Scientist: The target is the transcription regulator TrmB N-terminal domain-containing protein from the TACK group, possibly just one domain of it: MFNNIWRRSKLSLERVIKALERLGLTRIEAEVYVFTAKNGSQTILELCETLNYSKRQVNATLKTLIEEALITKKGNNYHAIPFEKALELLIEREKQEAQFVQERKEELLANWSKEK

The starting minibinder is: SSEPITEAEREMLEKLRALLDELKRLADEDLDEAPDVYRALLVAFYRAMQATTNPRVKEEIRNLRAEAKRVNRRVQEKLAARQ

Backbone model:
Amino acid sequence: MFNNIWRRSKLSLERVIKALERLGLTRIEAEVYVFTAKNGSQTILELCETLNYSKRQVNATLKTLIEEALITKKGNNYHAIPFEKALELLIEREKQEAQFVQERKEELLANWSKEK
Amino acid sequence: SSEPITEAEREMLEKLRALLDELKRLADEDLDEAPDVYRALLVAFYRAMQATTNPRVKEEIRNLRAEAKRVNRRVQEKLAARQ
Repeated sequence: MFNNIWRRSKLSLERVIKALERLGLTRIEAEVYVFTAKNGSQTILELCETLNYSKRQVNATLKTLIEEALITKKGNNYHAIPFEKALELLIEREKQEAQFVQERKEELLANWSKEK
Repeated sequence: SSEPITEAEREMLEKLRALLDELKRLADEDLDEAPDVYRALLVAFYRAMQATTNPRVKEEIRNLRAEAKRVNRRVQEKLAARQ
């Protein structure tokens, strides 16, 4: 039942998942976040079974999402922050990343030329 | 560079410190509210890094972020332990 529901929801949410990937999430990170935000709190087992990822993949993904403030662990359950807050956070992160590179553009170009 | 810190940059750092102090207080006193403050603090760090070109200010922002990450790790451990 849950696998079938997620497959339909994932098709309708593909644009959202791709937007999160453009904001720097991996595919599995985007899927784990979106599924949890849409369907409520999840255990690791529920994520593995529904999304068809290994326990190792899901554990590594959750650790990253928690460090980035997108998910919080409470006991054995994982809770996603609201989507509006996740979007705000990820947009600001990408703006900072782009600005960092832009500020160092001349230095990067000079270093590239010296390595010829 | 030894560019002086502007009044705007000083005020920005004070706001970041205040949020970090609030996160520390919540980590001990109101654990359920801590994750939202940590999220707000991350957004504030990203915006602050965009708002300055001063290397001394950027370094202080990184120091505050490192401290915030350590506090959040403690928060997450406490939340995970509450079964």

Colleague: However plausible they seem, the structures and binding effects here are all computed, not measured.

Scientist: What do arginine in place of Tyr46, methionine in place of Gln50 and valine in place of Ala80 do to binding?

Colleague: They weaken predicted binding sharply, leaving no reliable bound arrangement. In the starting design, our incumbent, Tyr46 and Gln50 on the binder's second helix hydrogen-bond to the target's Glu68 and Glu92, respectively, while Ala80 on the third helix rests against target Lys73. With all three changed, none can be singled out.

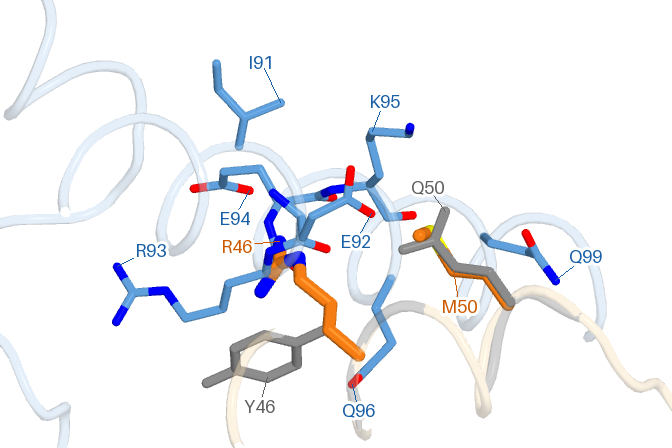
Arginine at 46 and methionine at 50, overlaid on the earlier pose near target Glu92, Arg93 and Gln96, with old side chains gray, new ones orange and target residues blue. In every panel, a dashed line is a polar contact in that particular model; the discussion ignores those that don't recur across predictions.

Scientist: Is binding preserved with lysine in place of Arg47, histidine in place of Gln50 and glutamine in place of Arg65?

Colleague: No, predicted binding is greatly reduced. The incumbent's Arg47 forms salt bridges with target Glu88 and Glu92, its Gln50 hydrogen-bonds to Glu92, and its Arg65 only grazes target Gln96. The candidate finds no convincing placement, so its contacts can't reveal which edit matters.

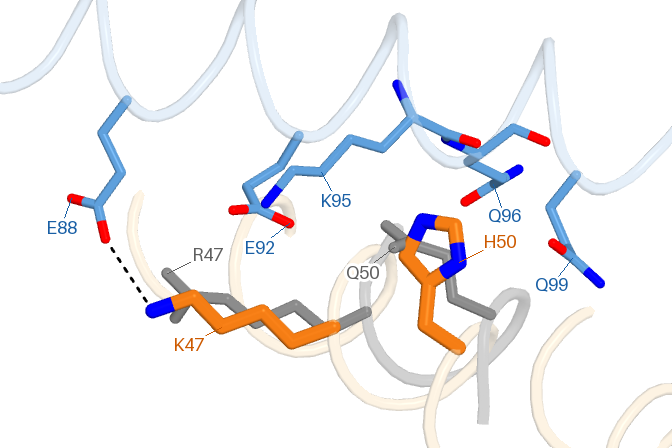
Histidine at 50 and lysine at 47, with target Glu88, Glu92 and Gln96.

Scientist: Quick question: does glutamate in place of Lys58 make it bind better?

Colleague: No, it's predicted to bind far worse, with no dependable pose. Lys58, on the binder's third helix, forms a salt bridge with target Glu103. Reversing the charge presumably turns that attraction into repulsion.

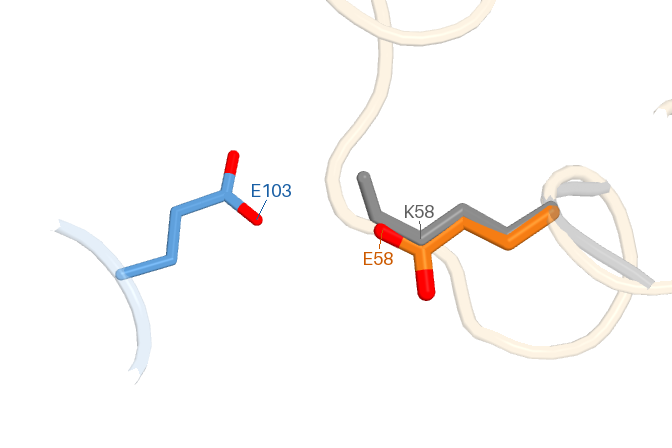
Glutamate at 58, overlaid on the earlier pose beside target Glu103.

Scientist: Can you tell me how binding shifts, if at all, with tyrosine in place of Asp36?

Colleague: It shifts steeply downward in the prediction, and the docking becomes uncertain. Asp36, early in the binder's second helix, pairs with target Lys85. Tyrosine is neutral and much bulkier, so it can't supply that salt bridge and may fit poorly too.

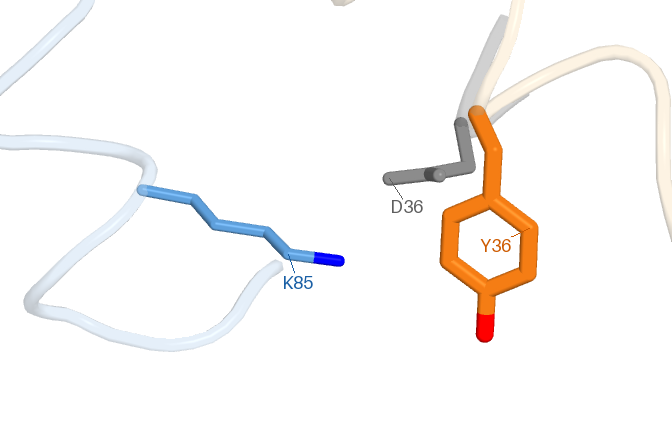
Tyrosine at 36, overlaid on the earlier pose beside target Lys85.

Scientist: With glutamate in place of Gln50, would binding be weaker than the incumbent's, or stronger?

Colleague: Much weaker, the predictions say, with no trustworthy pose. The binder's Gln50 lies among target Lys95, Gln96 and Gln99 and hydrogen-bonds to both the side chain and backbone of target Glu92. Glutamate has nearly the same shape, but lacks the amide's hydrogen-bond donor and brings negative charge toward Glu92, which probably explains the loss.

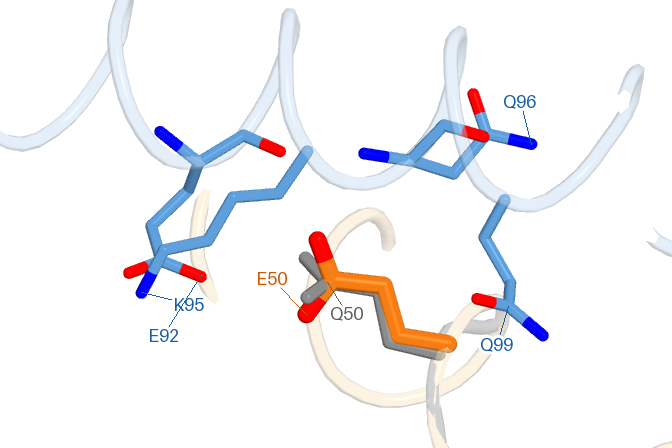
Glutamate at 50, with target Glu92, Lys95, Gln96 and Gln99.

Scientist: Would phenylalanine in place of Tyr46, serine in place of Thr53 and lysine in place of Arg65 be a step backward?

Colleague: Yes, predicted binding worsens greatly, and no clear arrangement emerges. Phenylalanine lacks the hydroxyl with which Tyr46 bonds to target Glu68. The binder's Thr53, in a loop, and its Arg65 merely brush the target. Position 46 is a reasonable suspect, but this candidate doesn't isolate it.

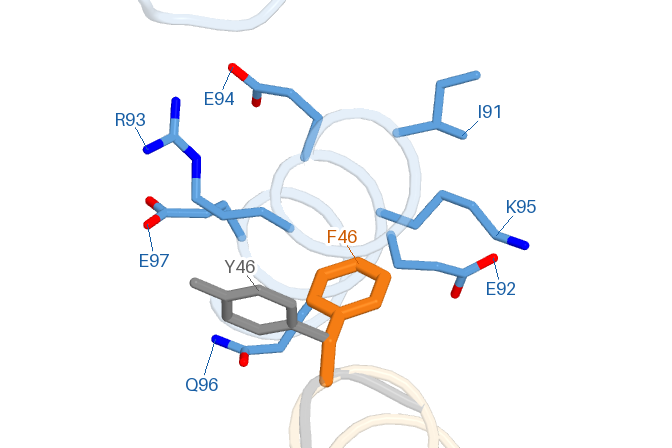
Phenylalanine at 46, overlaid on the earlier pose near target Glu92, Arg93 and Gln96.

Scientist: What happens to binding with phenylalanine in place of Leu42, asparagine in place of Gln50 and histidine in place of Lys58?

Colleague: It weakens greatly in the model, with no settled pose. The binder's Leu42 nestles against target Glu68 and Leu89, where a ring might crowd. Asparagine shortens the reach toward target Glu92, and mostly neutral histidine is a poor partner for target Glu103. Any of these could contribute.

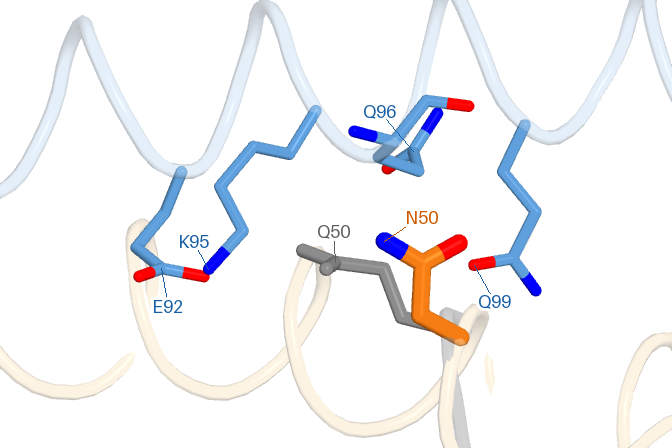
Asparagine at 50, overlaid on the earlier pose near target Glu92, Lys95, Gln96 and Gln99.

Scientist: Is binding preserved with only arginine in place of Tyr46?

Colleague: No, predicted binding falls a long way, and the placement is unreliable. The binder's tyrosine ring lies against target Leu89, Glu92, Arg93 and Gln96. Arginine likely fills that space badly and brings positive charge near Arg93. This edit alone is enough to produce a drop like the first candidate's.

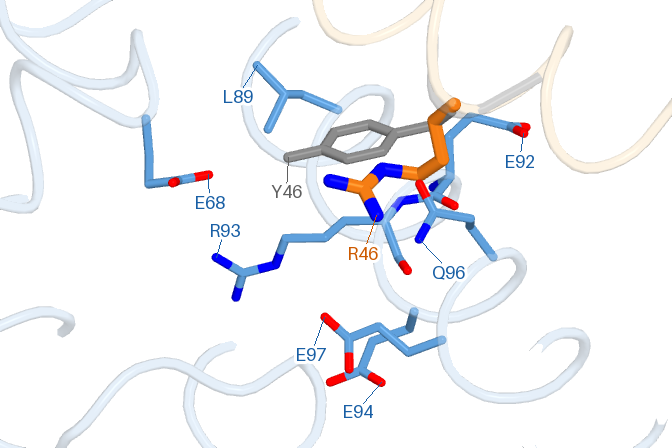
Arginine at 46, overlaid on the earlier pose near target Glu68, Leu89, Glu92 and Arg93.

Scientist: Does leucine in place of Tyr38 improve binding?

Colleague: No, it's expected to bind far worse, without a credible pose. Tyr38, on the binder's second helix, touches target Ala69 and hydrogen-bonds to the backbone of target Glu67. Leucine remains hydrophobic but gives up both ring and hydroxyl, and either loss may matter.

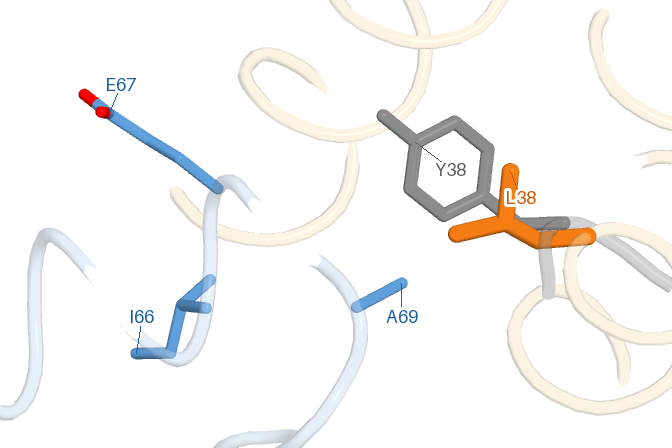
Leucine at 38, with target Ile66, Glu67 and Ala69.

Scientist: How does binding shift, if at all, with lysine in place of Asp36?

Colleague: Sharply downward, as modelled, and the binder's position is again uncertain. Lysine would face target Lys85 with a like charge. Since neutral tyrosine also fares badly here, the missing salt bridge is the likeliest shared cause.

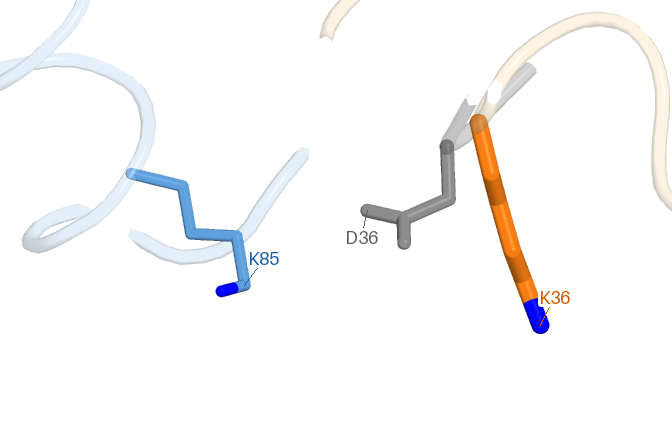
Lysine at 36, with target Lys85.

Scientist: Would lysine in place of Arg47, by itself, bind more weakly than the incumbent or more strongly?

Colleague: Probably neither; they're predicted to be roughly equal, so the incumbent stays. Lysine keeps the salt bridge to target Glu88 and still leans on target Glu92, though it no longer bridges to it. Binder Val43 also loses touch with Glu88. Retaining the positive charge seems sufficient, which points to the other edits in the second candidate's decline.

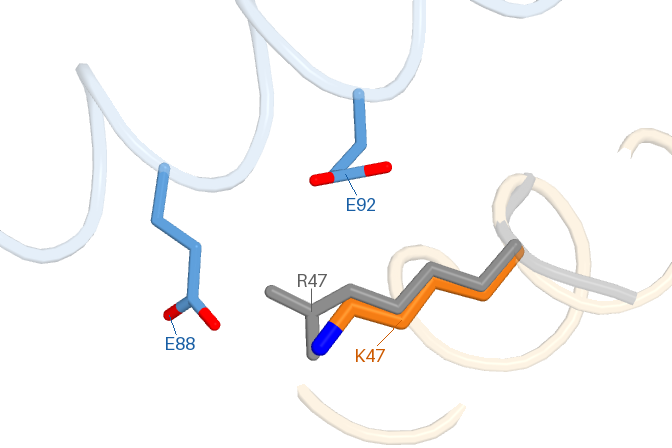
Lysine at 47, with target Glu88 and Glu92.

Scientist: Would lysine in place of Arg47, asparagine in place of Gln76 and serine in place of Ala80 be a step backward?

Colleague: No, predicted binding more or less stands still, and none is carried forward. Lys47 behaves as before. On the binder's third helix, Asn76 still meets target Ile66 but drops the hydrogen bond to target Lys73's backbone, while Ser80 keeps touching Lys73. Binder Tyr38 loses its bond to target Glu67, and binder Leu42 its contact with target Glu68. Those contacts look individually dispensable, so leucine at 38 may suffer more from lacking the ring.

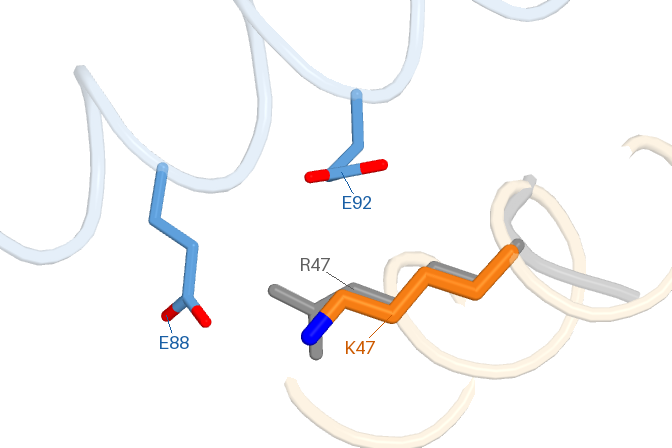
Lysine at 47, with target Glu88 and Glu92.

Scientist: What does arginine in place of Gln50 do to binding?

Colleague: It weakens predicted binding severely, leaving no reliable pose. Arginine could in principle pair with target Glu92, but it is longer than glutamine and would approach target Lys95. With both charges faring badly, I infer that this spot suits a neutral amide.

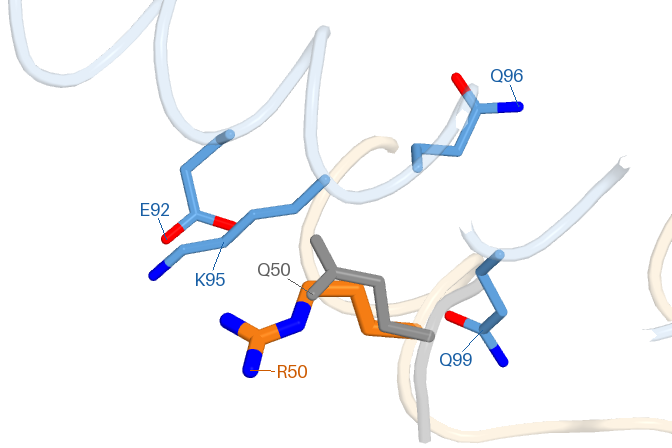
Arginine at 50, with target Glu92, Lys95, Gln96 and Gln99.

Scientist: Is binding preserved with tryptophan in place of Leu42, leucine in place of Gln50 and tyrosine in place of Gln76?

Colleague: No, it's heavily reduced in the prediction, with no convincing arrangement. Leucine can't make Gln50's side-chain hydrogen bonds, and large rings replace the binder's smaller residues beside target Leu89 and Ile66. Lost bonding and crowding are both plausible, and can't be separated here.

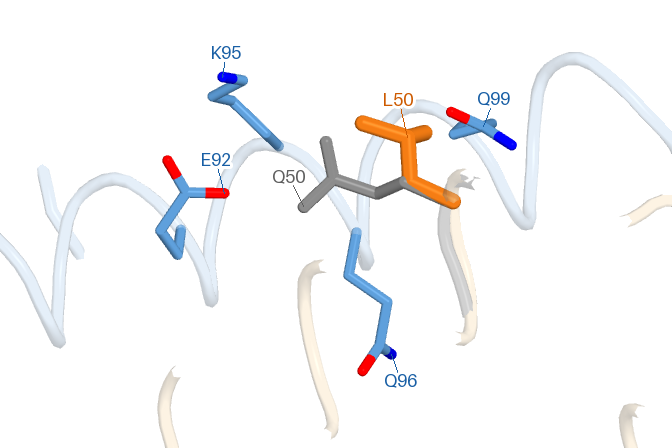
Leucine at 50, overlaid on the earlier pose near target Glu92, Lys95, Gln96 and Gln99.

Scientist: Does valine in place of Leu42 make it bind better?

Colleague: Yes, predicted binding goes up, and this candidate becomes the incumbent. Valine keeps the contact with target Leu89 and trades Glu68 for Ala69. On the binder's third helix, Arg65 and Lys69 gain salt bridges to target Glu68 and Glu67, respectively. Meanwhile binder Arg39 and Val43 lose their links to target Glu88, and Gln50 no longer rests against target Gln99. The smaller side chain may let the helices settle closer to that acidic pair.

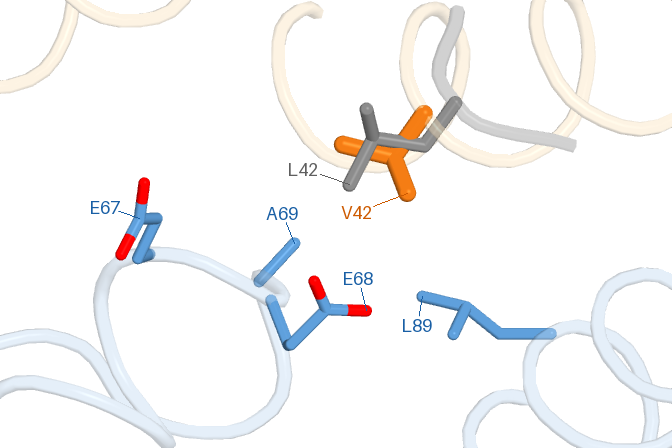
Valine at 42, with target Glu67, Glu68, Ala69 and Leu89.

Scientist: Keeping Val42, how does binding shift, if at all, with tryptophan in place of Arg39, histidine in place of Tyr46 and glutamine in place of Arg82?

Colleague: It shifts upward in the prediction, and all three pass into the new incumbent. Arg39, on the binder's second helix, sits uncomfortably near the like charge of target Lys85. Tryptophan removes that charge, spreads over target Ala69, Lys85, Glu88 and Leu89, and hydrogen-bonds to Lys85's backbone, though it leaves Ile81. His46 stays against target Glu92 and Arg93, gives up Glu68 and Leu89, and hydrogen-bonds to Gln96. Gln82, in the binder's tail, only skims the target. The tryptophan is an appealing explanation, but the credit belongs to the set.

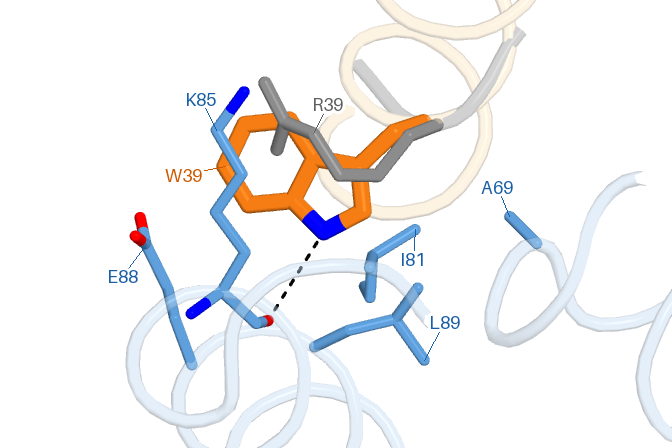
Tryptophan at 39, with target Ala69, Ile81, Lys85, Glu88 and Leu89.

Scientist: Would glutamate in place of Lys58 bind more weakly than this incumbent, or more strongly?

Colleague: Far more weakly, by the predictions. The salt bridge to target Glu103 disappears, Glu58 finds no lasting partner, and the binder shifts position. The same result in both backgrounds suggests this charge pair helps hold the binder in place.

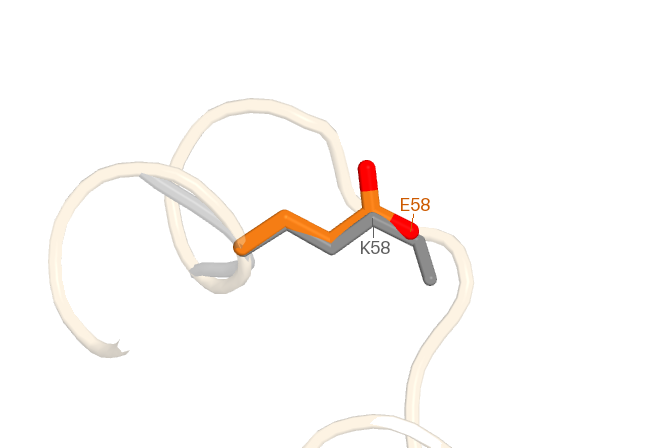
Glutamate at 58, with the old binder overlaid on the new pose and no target residue close enough to draw.

Scientist: Would aspartate in place of Trp39 be a step backward?

Colleague: Yes, predicted binding worsens greatly, and the binder adopts a different pose. Asp39 abandons the patch around target Lys85 and Leu89, instead touching target Leu108 and pairing with Arg104, close to the like-charged Glu107. A short acid probably can't cover the original patch as arginine or tryptophan does, and the new salt bridge doesn't compensate.

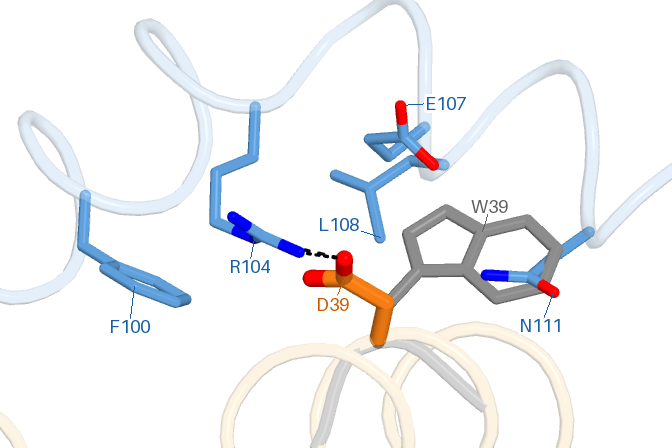
Aspartate at 39, with the old binder overlaid on the new pose near target Arg104, Glu107 and Leu108.

Scientist: Which design comes out best overall?

Colleague: The one carrying Trp39, Val42, His46 and Gln82. It's predicted to bind far better than the start, with a confidently modelled interface. Its sequence is: SSEPITEAEREMLEKLRALLDELKRLADEDLDEAPDVYWALVVAFHRAMQATTNPRVKEEIRNLRAEAKRVNRRVQEKLAAQQ

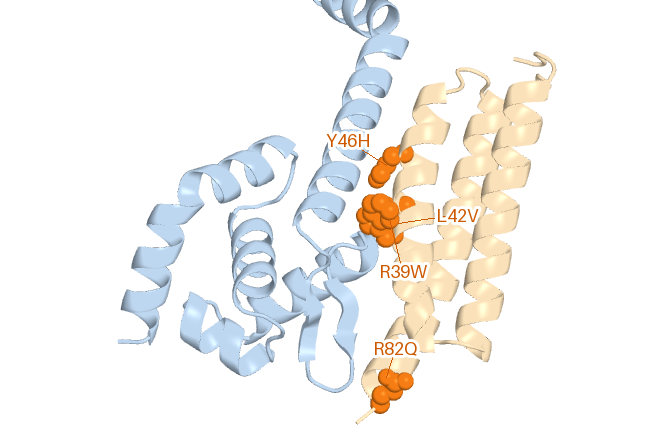
The whole final complex, with the target pale blue, the binder pale orange and side chains that differ from the start as orange spheres.

Scientist: So what does this target want from a binder?

Colleague: The predictions favor a second helix that covers the target's Ala69 and Leu89 and runs along Glu92 and Gln96. On the binder, that means tyrosine at 38, a large side chain such as tryptophan at 39, a small hydrophobic valine at 42, and a hydrogen-bonding ring, histidine or tyrosine, at 46. Glutamine at 50 looks especially valuable, since every candidate replacing it fares far worse.

Around that core, they favor matched charges: binder Asp36 against target Lys85, arginine or lysine at 47 against Glu88, Lys58 against Glu103, and Arg65 and Lys69 against Glu68 and Glu67. Binder positions 76 and 80 tolerate modest changes.

They argue against reversing the charge at 36 or 58, putting either charge at 50, and using leucine at 38, aspartate at 39 or arginine at 46. Large rings at 42 also look unpromising, though they appear only alongside other edits.